# Refining a minibinder against an ESAT-6-like protein

Our target is an ESAT-6-like protein from Chloroflexota.

Target sequence: MDKVQMKYEELEQIATRLAEWSSRTQAAGQKFRQQFQVLQGGGWIGRGFDKFADESESLLLPAVQKLEDVLEQVSNIIRQSVERMQQAEEEARGRFNF

Starting binder: SDKKLEKKMKKFIKLAEDPDSKPEDIEKAGIKILFNLLGKDDVKELLKDLKEAAEKFPDAGDKKFKELEKMLEEELEEMEED

Every structure here is computed rather than measured, so take each effect on binding as a prediction.

## Step 1: D42M+A60M

We begin with binder Asp42, which rests against target Trp21 and forms a salt bridge with Arg24, and binder Ala60, a loop residue grazing target Val74 and Ile78. Making both methionine is predicted to be harmful. The complex cannot be placed reliably, so we have no contacts to explain why.

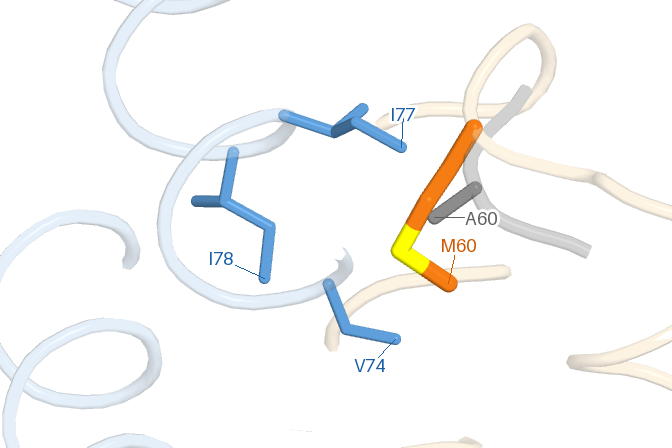
A60M near target Val74, Ile77 and Ile78, with the old side chain gray, the new one orange and target residues blue. The close-ups each come from a single predicted structure, whose polar contacts are dashed; the discussion ignores those that don't recur across predictions.

## Step 2: I33M+L50A

Ile33, in the binder's second helix, touches target Phe32; Leu50, in its third, just reaches target Leu18 and Leu71. This pair ranks lower than the start. Its placement is uncertain, and we cannot blame either mutation individually.

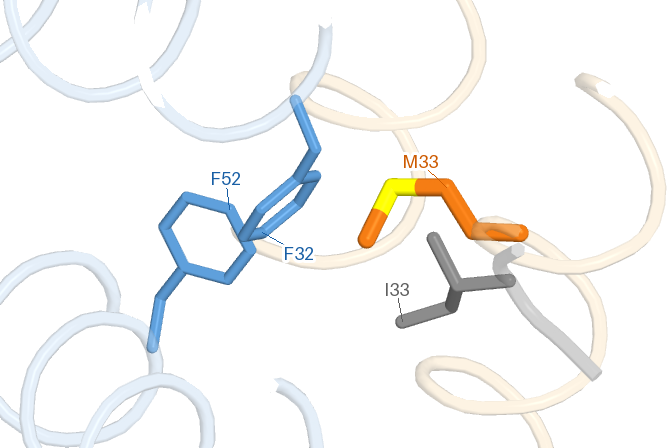
I33M beside target Phe32 and Phe52.

## Step 3: L37M+A60Y

Now we replace binder Leu37, another neighbor of target Phe32, along with the small Ala60 near target Val74 and Ile78. The result scores below the start, again without a dependable structure to interpret.

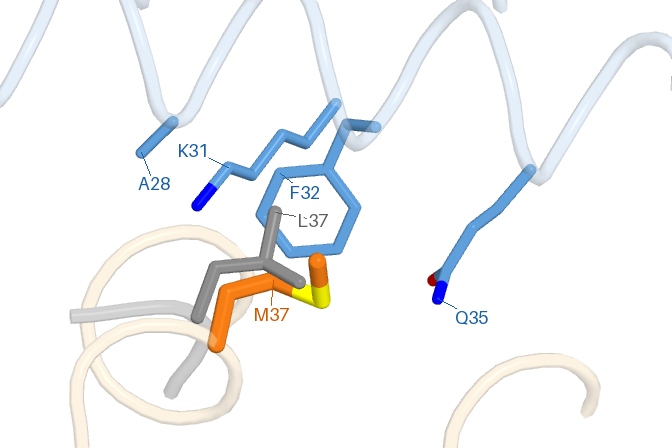
L37M with target Ala28, Lys31, Phe32 and Gln35.

## Step 4: F12I+L46M

Phe12, in the binder's first helix, lies against target Ser56, Leu59 and Leu60, while Leu46, in its third, meets target Trp21. Together these mutations rank far higher, giving us the current lead.

The binder shifts: Ile12 meets target Phe52, and Met46 reaches target Leu67 and Leu71 as well as Trp21. The first helix also gains contacts with target Lys31 and Gln35. A smaller side chain and a more flexible one may let the helices settle better, but we cannot separate their contributions.

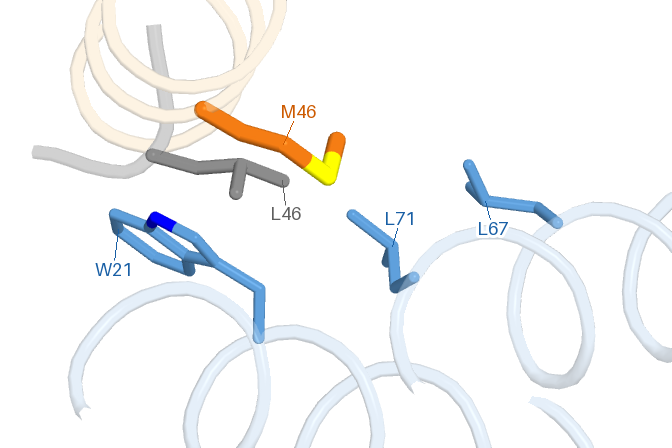
L46M among target Trp21, Leu67 and Leu71.

## Step 5: K10M+L38Y

Binder Lys10 leans on target Leu39 and Trp44. Binder Leu38 touches target Thr25 and Ala28, with a backbone hydrogen bond to Arg24. Changing both is expected to hurt. Tyr38 hydrogen-bonds to target Thr25, but Met10 keeps only Trp44, and binder Leu37 leaves target Phe32. The lost packing may outweigh the new bond.

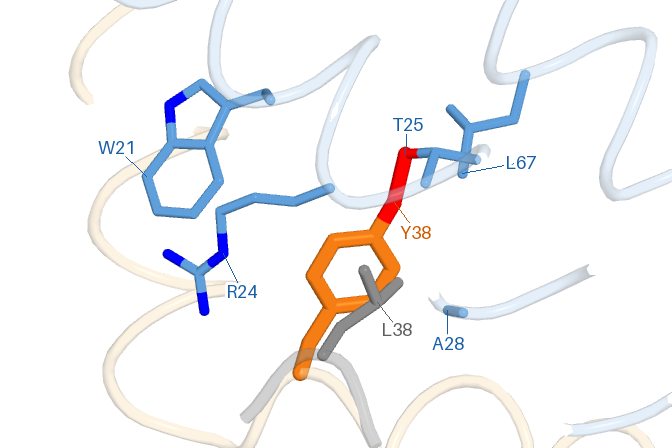
L38Y facing target Trp21, Arg24 and Thr25.

## Step 6: I13R+E27W

Binder Ile13 nestles against target Trp44, Gly48 and Phe49, while binder Glu27 sits near a like charge, target Glu55. The variant scores far below the current lead. Trp27 finds target Ala63, but Arg13 retains only Trp44, suggesting that a charge fits that aromatic patch poorly.

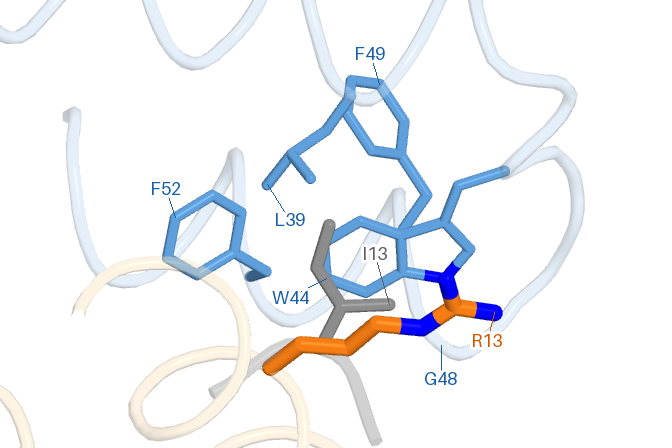
I13R beside target Trp44, Gly48 and Phe49.

## Step 7: L5Q+L37E

Here two binder leucines turn polar: Leu5, against target Lys31 and Gln35, and Leu37, against target Ala28 and Phe32. The change is predicted to be harmful. Gln5 keeps only Gln35, and Glu37 trades Phe32 for a salt bridge with target Lys31, which perhaps cannot repay the lost hydrophobic contact.

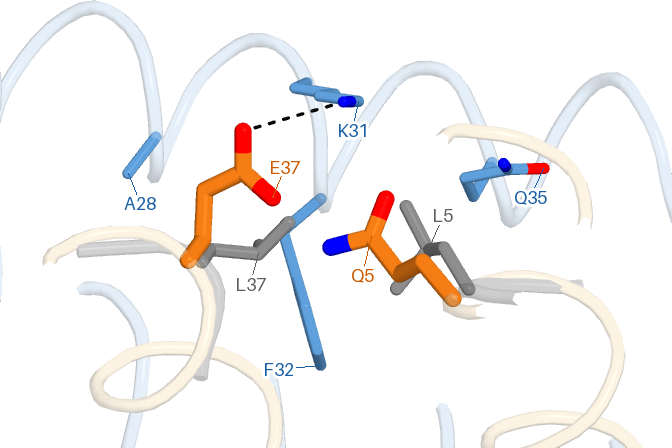
L37E and L5Q around target Ala28, Lys31, Phe32 and Gln35.

## Step 8: D59E+K64D

Neither Asp59, in a binder loop, nor Lys64, in its fourth helix, touches the target consistently. These mutations are expected to help, and both join the current lead. Glu59 reaches target Ile77, and Asp64 forms a salt bridge with target Lys66. Reversing the charge beside that lysine is a plausible reason, though either mutation could contribute.

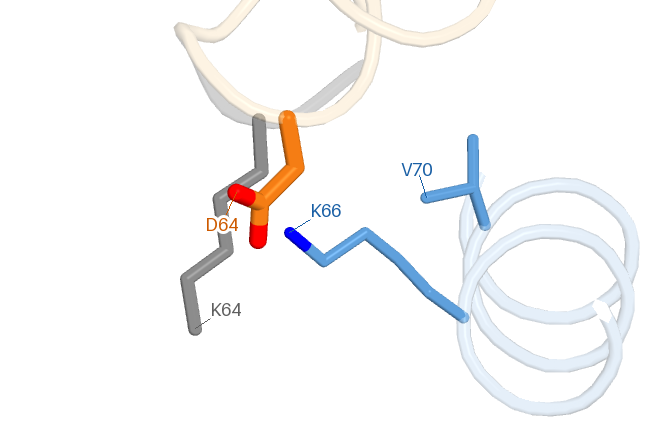
K64D next to target Lys66 and Val70.

## Step 9: E27L

Binder Glu27 now rests on target Leu59. What if we make it hydrophobic? Leucine is predicted to be harmless but no better, so we keep glutamate. It extends to target Leu60, yet that extra contact apparently adds little.

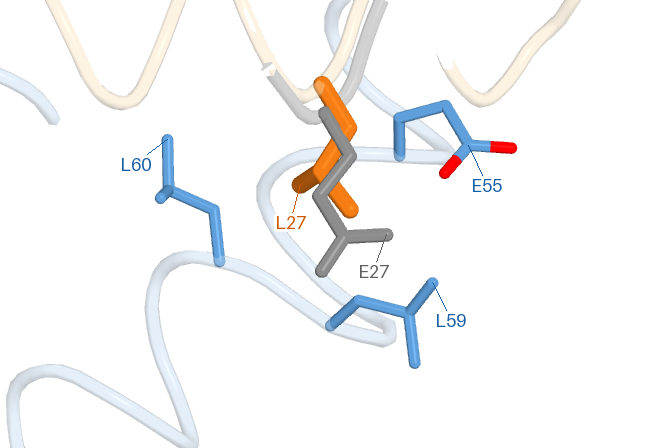
E27L with target Glu55, Leu59 and Leu60.

## Step 10: A16H

Ala16, in the binder's first helix, sits against target Gly48 and Lys51, with a backbone hydrogen bond to the latter. Histidine ranks lower. It adds target Phe52 and a hydrogen bond to Glu55, but binder Glu17 and Ser21 lose their hydrogen bonds to target Gly48 and Lys51. The larger ring probably displaces its neighbors.

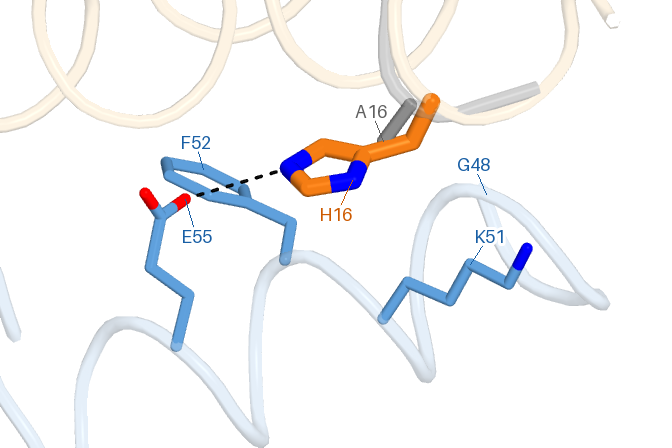
A16H against target Gly48, Lys51, Phe52 and Glu55.

## Step 11: L68A

Next we trim Leu68, in the binder's fourth helix, where it contacts target Lys66, Leu67 and Val70. Alanine scores above the current lead and is carried forward. It still touches Leu67 and Val70, while binder Met71 gains target Ala63 and Leu67. Less bulk may let this helix sit closer.

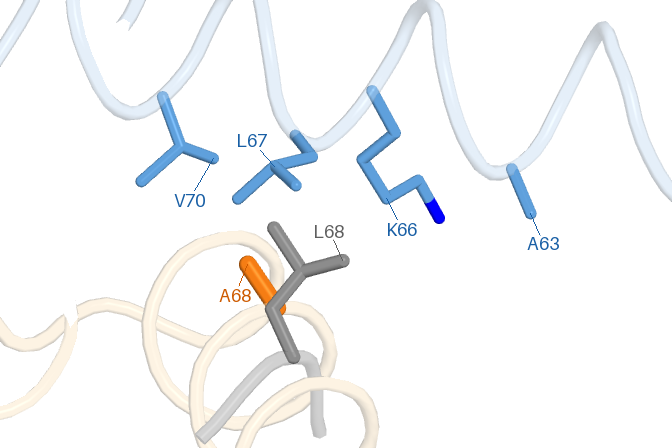
L68A near target Ala63, Lys66, Leu67 and Val70.

## Step 12: L38M

Binder Leu38 lies against target Arg24 and Ala28, with its backbone hydrogen bond to Arg24. Methionine ranks about level and is not kept. It touches target Arg24 and Thr25, which looks like an even exchange.

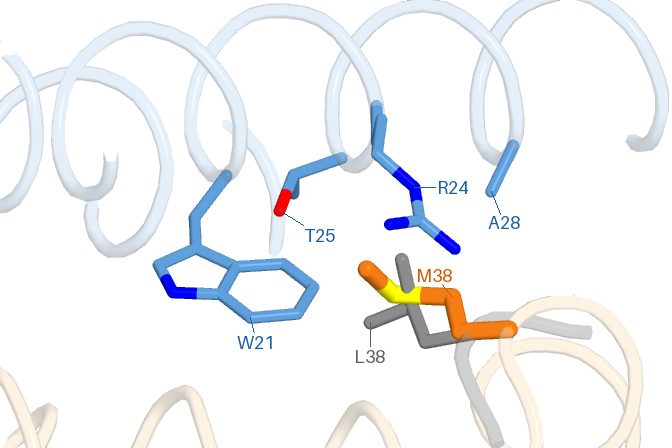
L38M beside target Arg24, Thr25 and Ala28.

## Step 13: I13R+E27W

This pair returns on our updated lead, where binder Ile13 touches target Trp44, Gly48 and Phe49, and binder Glu27 touches target Leu59. It ranks lower. Trp27 covers target Leu59 and Leu60, but Arg13 again loses Gly48 and Phe49, the likelier source of trouble.

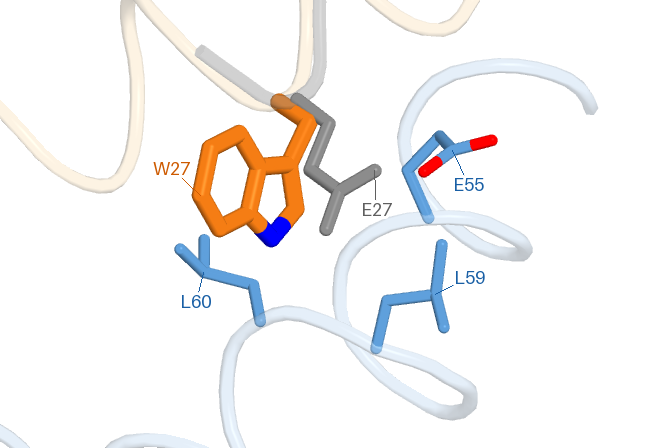
E27W alongside target Glu55, Leu59 and Leu60.

## Step 14: M46D+D49L

Binder Met46 contacts target Trp21, Leu67 and Leu71. One turn along, Asp49 touches target Ile14 and Leu18, pairs with Arg17 and hydrogen-bonds to Trp21. Swapping their chemical characters is expected to hurt.

Asp46 forms salt bridges with target Arg17 and Arg24 but abandons the leucines, and Leu49 merely rests on Arg17. The target seems to favor the earlier arrangement of nonpolar and charged groups.

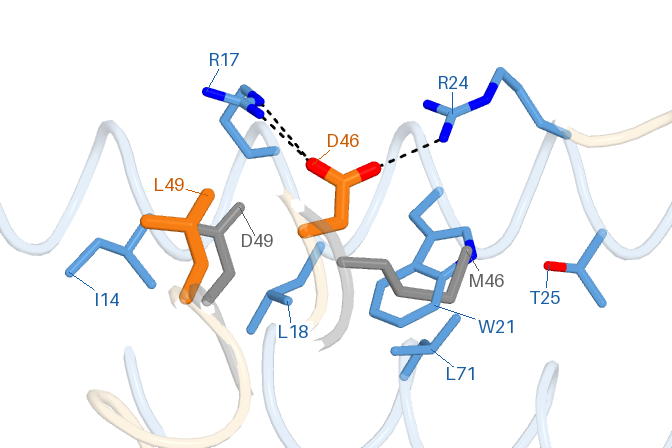
M46D and D49L with target Arg17, Trp21, Arg24 and Leu71.

## Step 15: I13R+L38M

We now change binder Ile13, at target Trp44, Gly48 and Phe49, together with binder Leu38, at target Arg24 and Ala28. The combination scores below the current lead. Met38 meets target Arg24 and Thr25, and Arg13 holds only Trp44. Since L38M alone is neutral, suspicion falls on arginine.

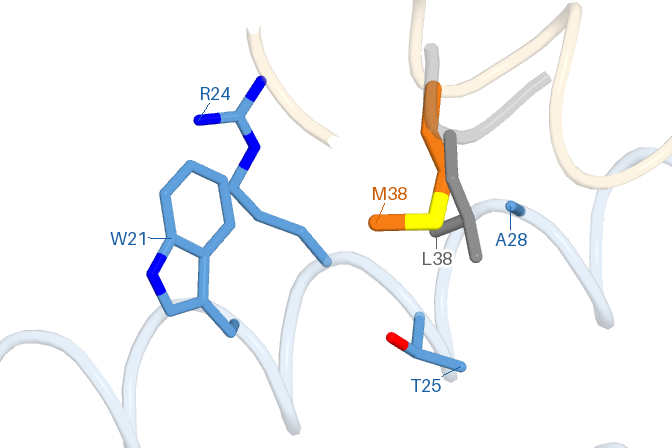
L38M near target Trp21, Arg24, Thr25 and Ala28.

## Step 16: D2G+L50M

Binder Asp2 forms a salt bridge with target Lys31, and binder Leu50 contacts target Leu18, Leu71 and Val74. The mutations are predicted to be harmless, with no gain to carry forward. Gly2 only brushes target Gln35, while Met50 meets target Leu67 and Leu71. The salt bridge may be dispensable, or its loss offset.

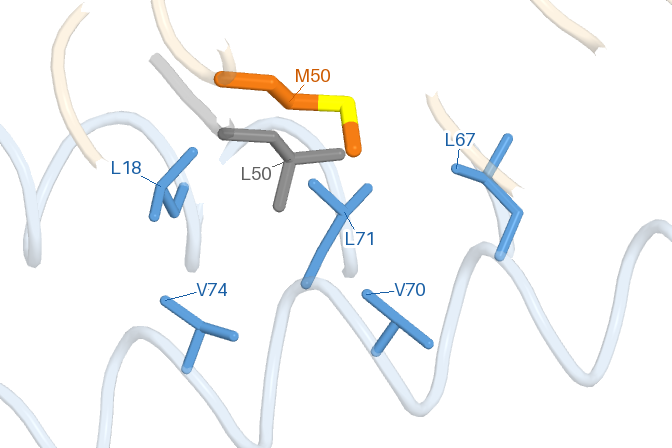
L50M among target Leu18, Leu67, Leu71 and Val74.

## Step 17: L5R

Binder Leu5 lies along target Lys31 and Gln35. With arginine, the ranking hardly moves, and leucine stays. Arg5 still contacts Lys31 despite their like charges, perhaps because long, flexible side chains can hold their tips apart.

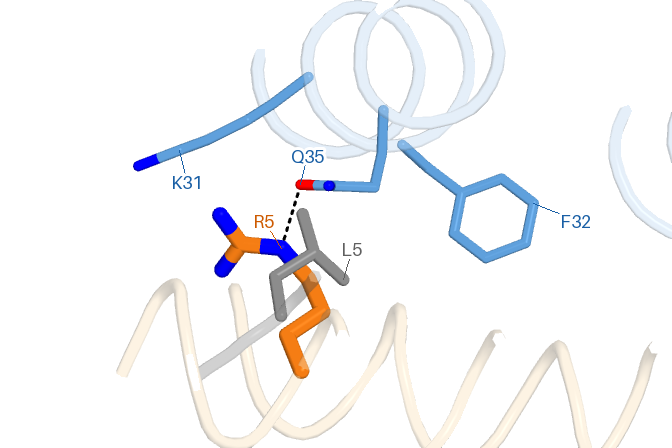
L5R beside target Lys31, Phe32 and Gln35.

## Step 18: I31L

Ile31, in the binder's second helix, touches target Leu60. Its isomer scores about the same and is not adopted. Leucine keeps that contact, so the exact branching seems unimportant.

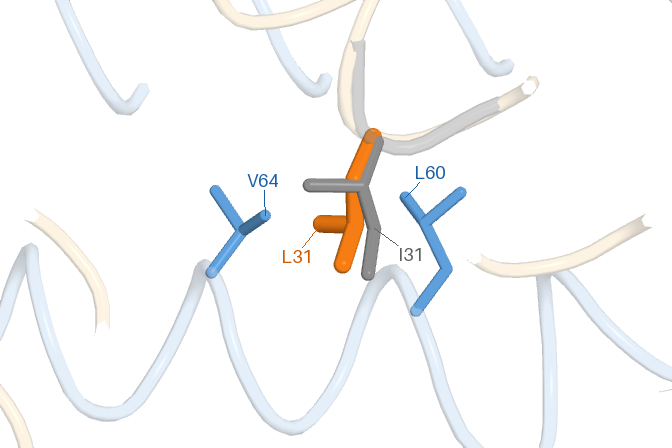
I31L near target Leu60 and Val64.

## Step 19: I13R

Here we change only binder Ile13, the partner of target Trp44, Gly48 and Phe49. Arginine by itself is predicted to be harmful. It keeps just Trp44, and binder Glu6, Lys14 and Ala16 lose contacts too. We can infer that a compact hydrophobic side chain here helps seat the first helix.

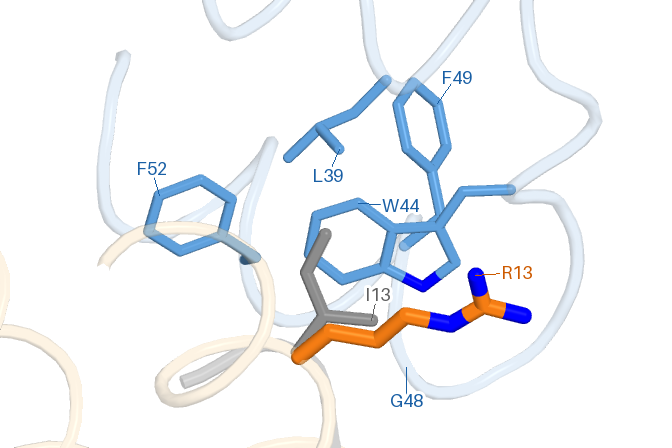
I13R with target Leu39, Trp44, Gly48 and Phe49.

## What this target wants

Our best design comes from step 11. It carries F12I+L46M+D59E+K64D+L68A and ranks far higher than the start, with a confidently predicted interface.

Final binder: SDKKLEKKMKKIIKLAEDPDSKPEDIEKAGIKILFNLLGKDDVKEMLKDLKEAAEKFPEAGDKDFKEAEKMLEEELEEMEED

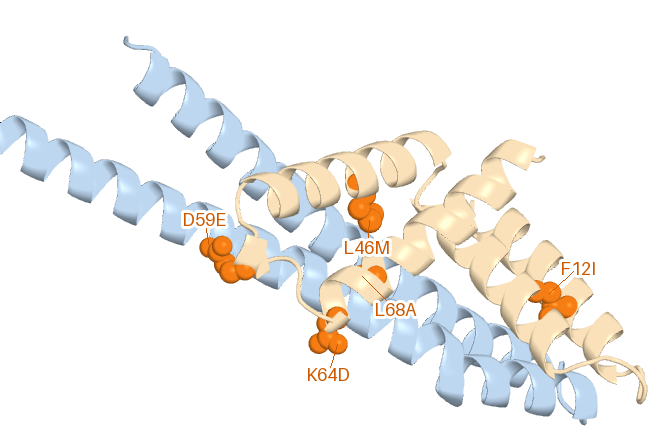
The final complex, with the target pale blue, the binder pale orange and side chains that differ from the start as orange spheres.

The predictions favor well-fitted hydrophobic side chains: binder Ile12 on target Phe52, Ile13 on target Trp44 and Phe49, and Met46 among target Trp21, Leu67 and Leu71. Binder Met9, Leu34, Phe57 and Phe65 extend that modeled surface, though no step tests them. At binder positions 16 and 68, alanine beats the larger residue.

They also favor acids facing the target's positive charges: binder Asp42, Asp49 and Asp64 opposite target Arg24, Arg17 and Lys66, respectively, although each is tested only in a paired mutation.

Binder positions 5, 27, 31 and 38 tolerate some change. What the predictions tell us to avoid is arginine at 13, bulk at 16, and giving up hydrophobic packing at 37 or 46 in exchange for a salt bridge.